# Mutations in a minibinder against a Clostridium DUF2922 protein

The surface that the binder covered on its target, a DUF2922 domain-containing protein from Clostridium, was largely hydrophobic. It combined isoleucines and a tyrosine from a helical region with nonpolar side chains from the neighbouring strands, and it was bordered by loops bearing both charged and nonpolar residues. The binder, a minibinder of 87 residues, met this surface mainly with its second helix and fourth strand.

Target sequence: MEKKLVMTFKDETENKFNLTVNSVKDSISPTEINNIMDYIISTEIFKSKNGKLVSKTSAITVDTNTTEHPVGN

Starting binder sequence: DKKGNYKLIIDVKKGKIKVRMEINVPGISKKEAEKVKKKIAKKVEKQDDLLDIIFEMVKGYHKLRKKYPKSKAKIFDANGKVIFESN

Modelled complex:
């Protein structure tokens, strides 16, 4: 079982940019997520092809379950 | 006078967590590069969650970038996919 965090920003041209973390703890909090997103925006160390990241659009977690089904010989 | 373009590599393997940061730093000496690498690695090793590890990596890079503005960083996940790339 794997939990992904997808953080979505808006850049200077109003295009969306997604930053994905493939594995996060089950107990991740909105405070932790907001702190990281705010840091990325304020420091301007990350930008999309279309410019600086200027605002936060959303953050979602995605739970993935994989069930393997045997196939015959 | 030794001038170089050293790459700092911080490689974290904690249980199922595998993440790697590479920073190219034009103009840093080898000695200073190892000092910075050790400082960042120490903070990163205190973290038990991938998001917190990434956050400490990004913060460490930002501090380094203030002194070396031409430095570039990438963070790779366990599959080698780039999950963070500096401007």
């Amino acid at each position: 079982m794997e939990k992904k965090l997808v953080m979505t920003f808006k850049d200077e041209t109003e295009n969306k940019f997604n930053l994905t973390v493939n594995s996060v703890k089950d107990s991740i909090s909105p405070t932790e997520i907001n702190n990281i997103m705010d840091y990325i925006i304020s420091t301007e160390i990350f930008k999309s092809k279309n410019g600086k990241l200027v605002s936060k659009t959303s953050a979602i977690t995605v739970d993935t379950n994989t069930t393997e089904h045997p196939v015959g010989n | 006078d030794k001038k170089g373009n050293y790459k700092l590599i911080i490689d974290v393997k904690k249980g199922k967590i595998k993440v790697r940061m590479e920073i190219n730093v034009p103009g840093i000496s080898k000695k200073e590069a190892e000092k910075v690498k050790k400082k960042i690695a120490k903070k990163v090793e205190k973290q038990d969650d991938l998001l917190d590890i990434i956050f400490e990596m990004v913060k460490g890079y930002h501090k380094l970038r203030k002194k070396y503005p031409k430095s570039k960083a990438k963070i790779f996940d366990a599959n080698g996919k780039v999950i963070f790339e500096s401007n």

All structures and binding effects described here were computed, and none was measured. Each mutant was made from the running best, initially the starting binder, and compared with it. Mutated residues always belonged to the binder.

## Alanine in place of Leu50

The mutant with alanine in place of Leu50 was set against the starting binder, and its predicted binding was superior. Leu50, in the second helix, had rested against target Val21 and Ser23, whereas alanine only grazed these residues and Asn22. Lost contact does not itself explain a gain, although the smaller side chain may have let the helix settle more comfortably. This mutant became the running best.

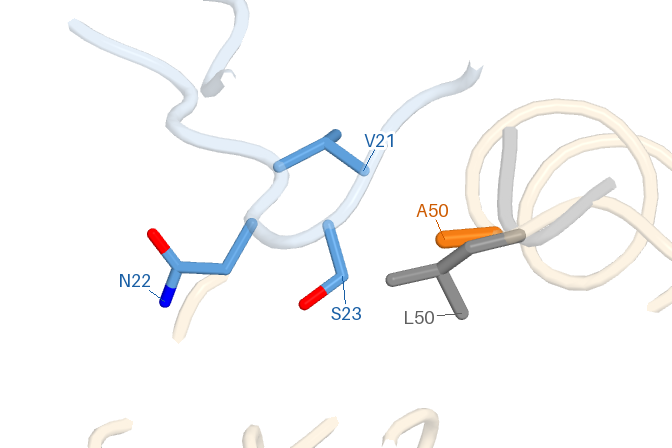
Alanine (orange) in place of binder Leu50 (gray), with target Val21, Asn22 and Ser23 in blue. Throughout, dashed lines are the polar contacts of just the one model drawn; the description keeps to bonds found in a majority of the models.

## Aspartate in place of Phe55

Aspartate in place of Phe55 was flagged for a large predicted loss of affinity. The phenyl ring had lain against Ile36 and Tyr39 in the helical part of the target. The mutant could not be placed reliably, so its contacts were unknown, but burying a carboxylate among such side chains would probably strip it of water without supplying a countercharge. Phe55 was retained.

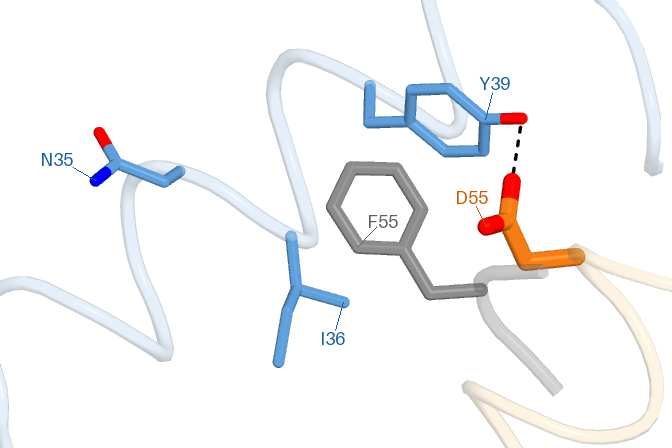
Aspartate in place of binder Phe55, with target Asn35, Ile36 and Tyr39.

## Tryptophan in place of Asp49

The binder with tryptophan in place of Asp49 was predicted to be a far weaker hit than the running best. Asp49, in the loop preceding the second helix, had touched target Lys25 and formed a hydrogen bond to its backbone. No dependable model of the mutant complex emerged. An indole cannot accept hydrogen bonds as a carboxylate does, which may account for the loss, and the mutation was dropped.

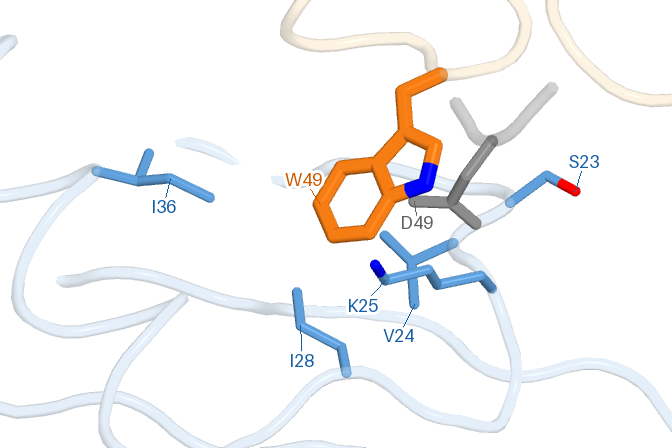
Tryptophan in place of binder Asp49, with target Ser23, Val24, Lys25, Ile28 and Ile36.

## Tyrosine in place of Phe84

Compared with the running best, the mutant with tyrosine in place of Phe84 showed far inferior computed binding. Phe84, on the fourth strand, had contacted target Phe46. Tyrosine adds only a hydroxyl group, but this makes the side chain longer and more polar, perhaps too much so for a hydrophobic site. The position of the mutant on the target was too uncertain to confirm this, and it was set aside.

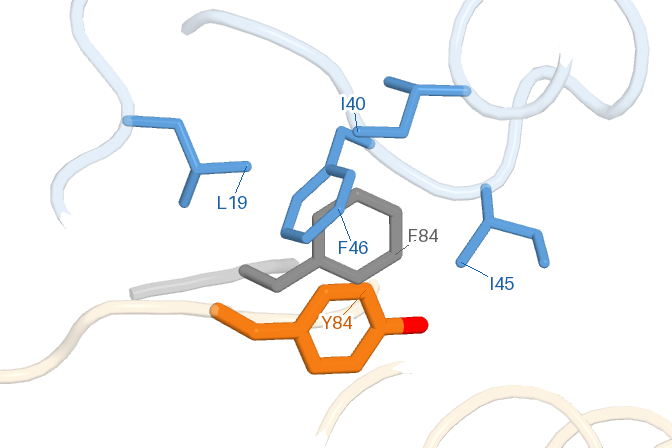
Tyrosine in place of binder Phe84, with target Leu19, Ile40, Ile45 and Phe46.

## Phenylalanine in place of Lys59

For phenylalanine in place of Lys59, the prediction signalled a large drop in affinity. Lys59, in the second helix, had leaned on target Tyr39, an example of how a charged residue can also take part in packing. A rigid ring may have been unable to follow the path of the flexible lysine chain, although no trustworthy arrangement was found for the mutant. The lysine stayed.

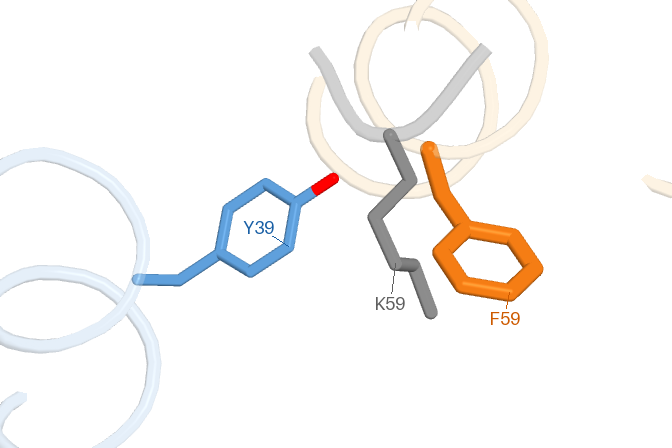
Phenylalanine in place of binder Lys59, with target Tyr39.

## Tryptophan in place of Phe55

Tryptophan in place of Phe55 gave a much weaker predicted binder than the running best. The indole kept the contacts with target Ile36 and Tyr39 and also reached Asn35. Elsewhere, binder Ala50 came against target Ser23, and binder Leu51 against target Val21. These added contacts did not explain the loss. The larger ring may have shifted the helix into a poorer overall fit, and it was not adopted.

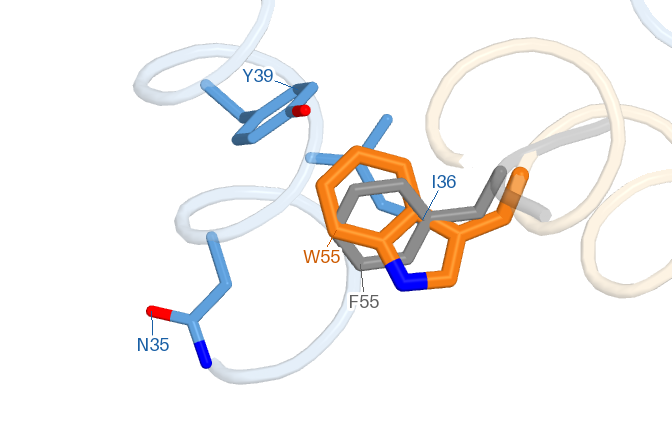
Tryptophan in place of binder Phe55, with target Asn35, Ile36 and Tyr39.

## Leucine in place of Asp49

When the mutant with leucine in place of Asp49 was set against the running best, its modelled binding was far inferior. Leucine branches as aspartate does, but its side chain cannot hydrogen-bond to the backbone of target Lys25. Although the mutant's binding mode remained unresolved, the result suggested that bulk alone had not been the trouble with tryptophan here. Asp49 was kept.

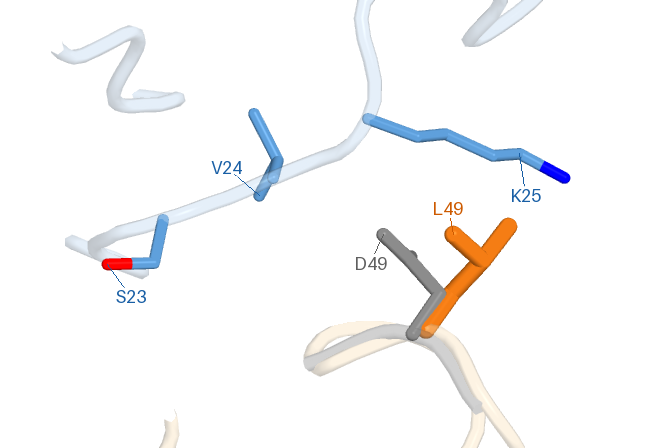
Leucine in place of binder Asp49, overlaid on the earlier design's pose, with target Ser23, Val24 and Lys25.

## Valine in place of Leu51

Valine in place of Leu51 was flagged for a predicted loss of affinity. From the second helix, Leu51 had reached target Leu5, Ile28 and Ile36. Valine kept Ile28 and Ile36 and met Val21 and Val24, but no longer extended to Leu5. Its shorter reach, or the lower helix propensity of a β-branched residue, may have outweighed the new contacts. The running best was unchanged.

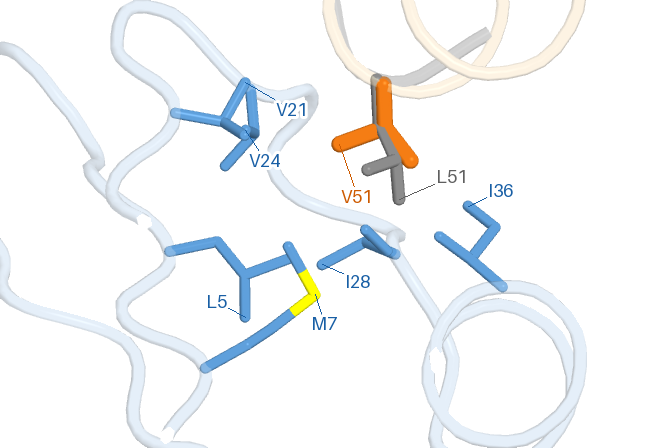
Valine in place of binder Leu51, with target Leu5, Met7, Val21, Val24, Ile28 and Ile36.

## Phenylalanine in place of Asp49

The binder with phenylalanine in place of Asp49 was a far weaker computed hit than the running best. The ring still lay against target Lys25, but the hydrogen bond to that residue's backbone was gone. Tryptophan, leucine and phenylalanine had thus all fared badly, which implied that this loop position favored a small polar group able to bond to the target's main chain. The aspartate again remained.

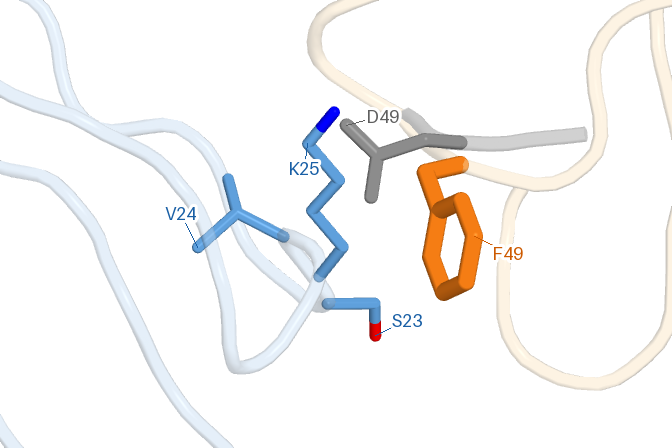
Phenylalanine in place of binder Asp49, with target Ser23, Val24 and Lys25.

## Leucine in place of Ile54

The mutant with leucine in place of Ile54 was compared with the running best, and its predicted binding was superior. Ile54 had contacted Val21 on a target strand, whereas leucine turned toward the target's helical Ile36. Binder Asp77 also gained a hydrogen bond to target Asn22. Because leucine and isoleucine are isomers, the benefit probably arose from shape: a branch farther from the backbone alters packing and suits a helix better. Leu54 was carried forward with Ala50.

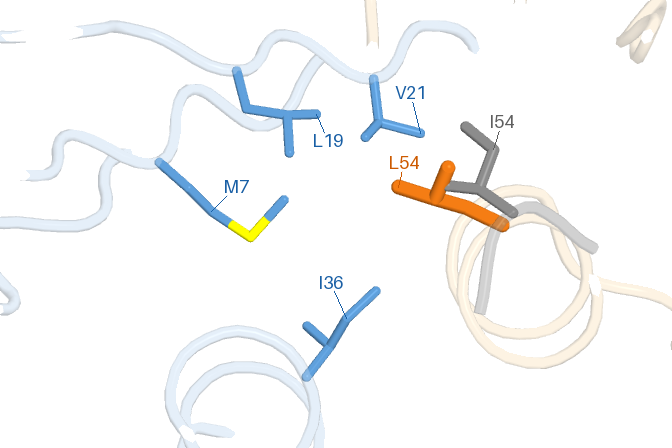
Leucine in place of binder Ile54, with target Met7, Leu19, Val21 and Ile36.

## Leucine in place of Phe84

For leucine in place of Phe84, the prediction signalled a large gain in affinity. In the running best, Phe84 had lain against Ile45 and Phe46 in a target loop. Leucine gave up Ile45, kept Phe46 and engaged the target's strand residues Phe17 and Leu19. Binder Leu54 now also met target Leu19, and binder Val58 met target Ile40 and Phe46, although the hydrogen bond from binder Asp77 to target Asn22 was lost.

The smaller, more flexible side chain appeared to let both strand and helix fit more closely into the hydrophobic surface. This mutant became the running best.

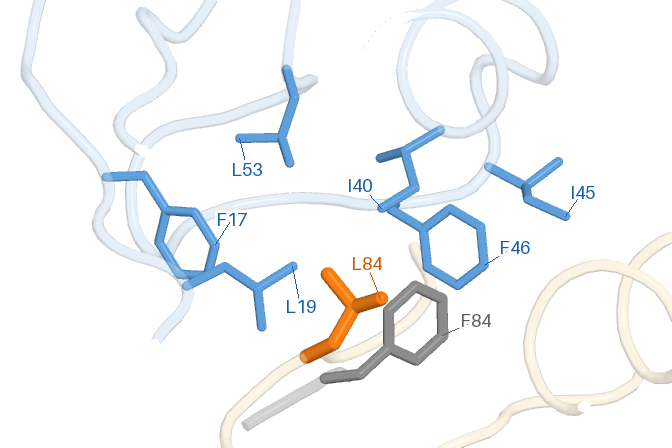
Leucine in place of binder Phe84, with target Phe17, Leu19, Ile40, Ile45, Phe46 and Leu53.

## Leucine in place of Phe55

Leucine in place of Phe55 gave a predicted hit comparable to the running best. Leucine preserved the packing against target Ile36 and Tyr39 but did not touch Asn35, as the ring by then did. Binder Asp49 exchanged its hydrogen bond to the backbone of target Lys25 for a salt bridge with the same residue. Aromaticity therefore seemed dispensable at position 55, given a hydrophobic side chain of suitable size. With no gain, Phe55 was kept.

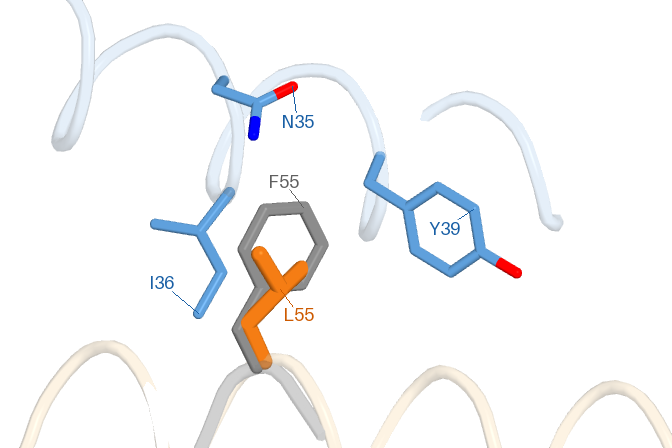
Leucine in place of binder Phe55, with target Asn35, Ile36 and Tyr39.

## Arginine in place of Leu84

Set against the running best, the mutant with arginine in place of Leu84 had far inferior predicted binding. Leucine had nestled among target Phe17, Leu19 and Phe46, but arginine merely brushed the phenylalanines. Binder Leu51, Leu54 and Val58 also parted from target Met7, Leu19 and Ile40, respectively. Binder Val58 gained contact with target Ile45, and binder Asp77 regained its bond to target Asn22, evidently without compensating. Like the tyrosine result, this suggested a site ill suited to long side chains with polar ends. Leu84 was retained.

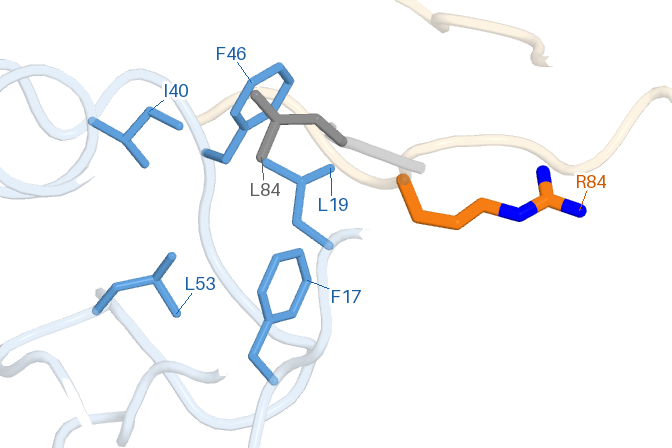
Arginine in place of binder Leu84, with target Phe17, Leu19, Ile40, Phe46 and Leu53.

## Tyrosine in place of His62

Tyrosine in place of His62 was flagged as having little effect on predicted affinity. His62, in the second helix, had hydrogen-bonded to target Tyr39 and rested against Tyr39, Thr43 and Ile45. Tyrosine maintained the packing without the bond, while binder Ala50 lost a contact with target Val24. Covering this patch with a ring may have mattered more than the hydrogen bond. The histidine stayed.

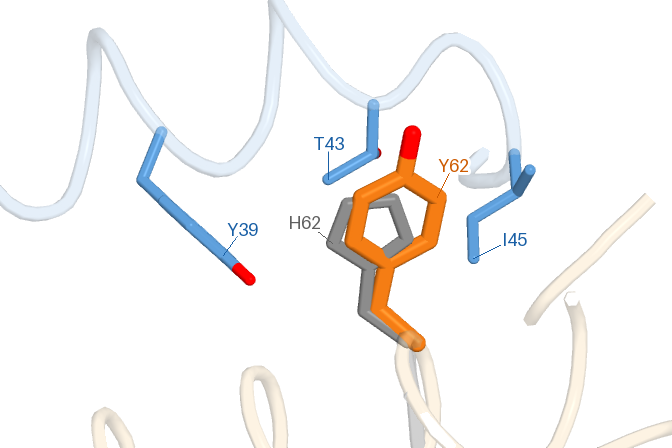
Tyrosine in place of binder His62, with target Tyr39, Thr43 and Ile45.

## Arginine in place of Lys16

The binder with arginine in place of Lys16 was expected to bind about as well as the running best. Lys16, in a loop, had only skimmed target Met1 and Ser23, whereas arginine formed a salt bridge with target Glu2. At the rim of an interface, water competes for both charges, which may be why the new pair brought no clear benefit. The mutation was not carried forward.

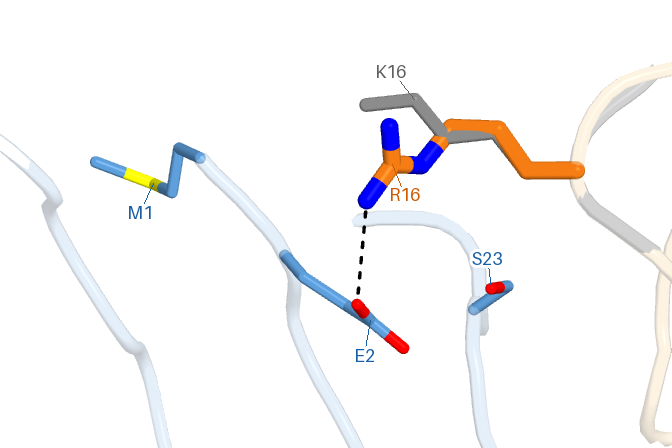
Arginine in place of binder Lys16, with target Met1, Glu2 and Ser23.

## Alanine in place of Ile83

The mutant with alanine in place of Ile83 was indistinguishable from the running best in computed binding. Ile83, on the fourth strand, had lain against target Leu19, and alanine made only glancing contact with the stretch from Phe17 to Thr20. Binder Ala50 lost its contact with target Val24, and binder Glu85 its salt bridge with target Lys47. These interactions seemed to contribute little, perhaps because binder Leu54 and Leu84 still covered target Leu19. Ile83 was left in place.

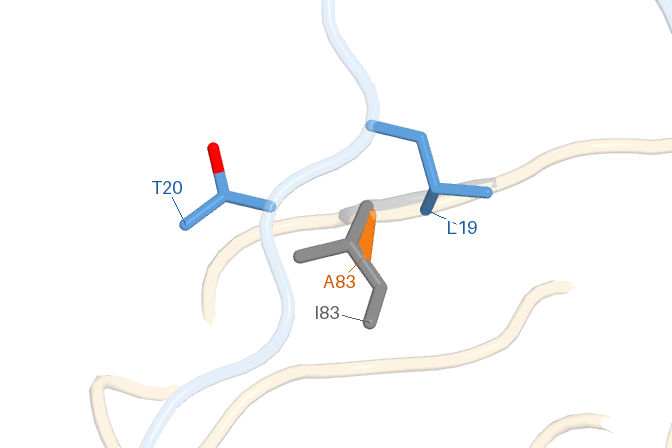
Alanine in place of binder Ile83, with target Leu19 and Thr20.

## Proline in place of Phe55

For proline in place of Phe55, the prediction signalled a loss of affinity. Proline touched target Ile36 but not Asn35 or Tyr39. Nearby, binder Leu51 traded target Met7 and Glu32 for Val21 and Val24, and binder Ala50 lost Val24. Proline is short and lacks the amide hydrogen used in helical hydrogen bonding, so both reduced packing and local distortion may have contributed. The mutant was set aside.

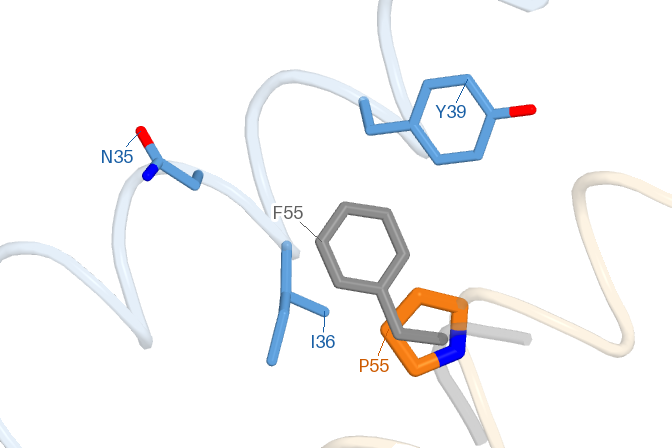
Proline in place of binder Phe55, with target Asn35, Ile36 and Tyr39.

## The final design and the preferences of the target

The best design overall carried alanine in place of Leu50, leucine in place of Ile54 and leucine in place of Phe84. It was predicted to bind far better than the starting binder, and its interface was modelled with confidence.

Final binder sequence: DKKGNYKLIIDVKKGKIKVRMEINVPGISKKEAEKVKKKIAKKVEKQDDALDILFEMVKGYHKLRKKYPKSKAKIFDANGKVILESN

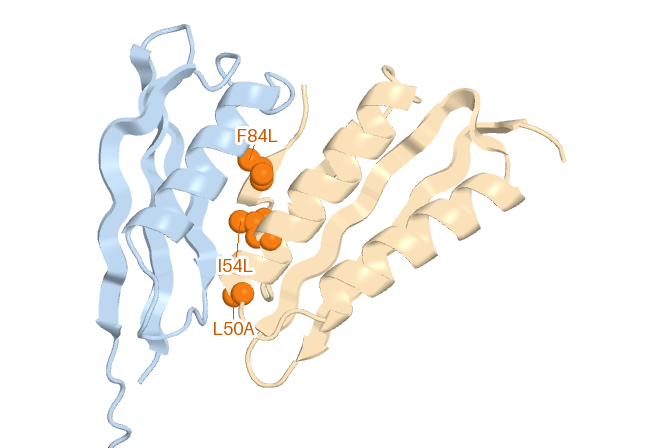
The whole final complex, with the target in pale blue, the binder in pale orange and the side chains that differ from the start as orange spheres.

The predictions favored an interface built on hydrophobic side chains of moderate size. Leucine was preferred at binder position 51, against target Leu5, Met7, Ile28 and Ile36; at position 54, between target Leu19 and Ile36; and especially at position 84, among target Phe17, Leu19 and Phe46. Position 55 accepted phenylalanine or leucine against target Ile36 and Tyr39.

Around this core, the predictions favored aspartate at binder position 49 for its polar contact with target Lys25, a small alanine over leucine at 50, and lysine over phenylalanine at 59. Histidine and tyrosine served about equally at 62, and the mutations tried at 16 and 83 made little difference.

They disfavored charge at positions 55 and 84, hydrophobic replacements for Asp49, a shorter β-branched residue at 51, and proline within the helix at 55. Oversized rings, namely tryptophan at 55 and tyrosine at 84, were also best avoided, since predicted binding to this surface appeared to depend more on fit than on bulk.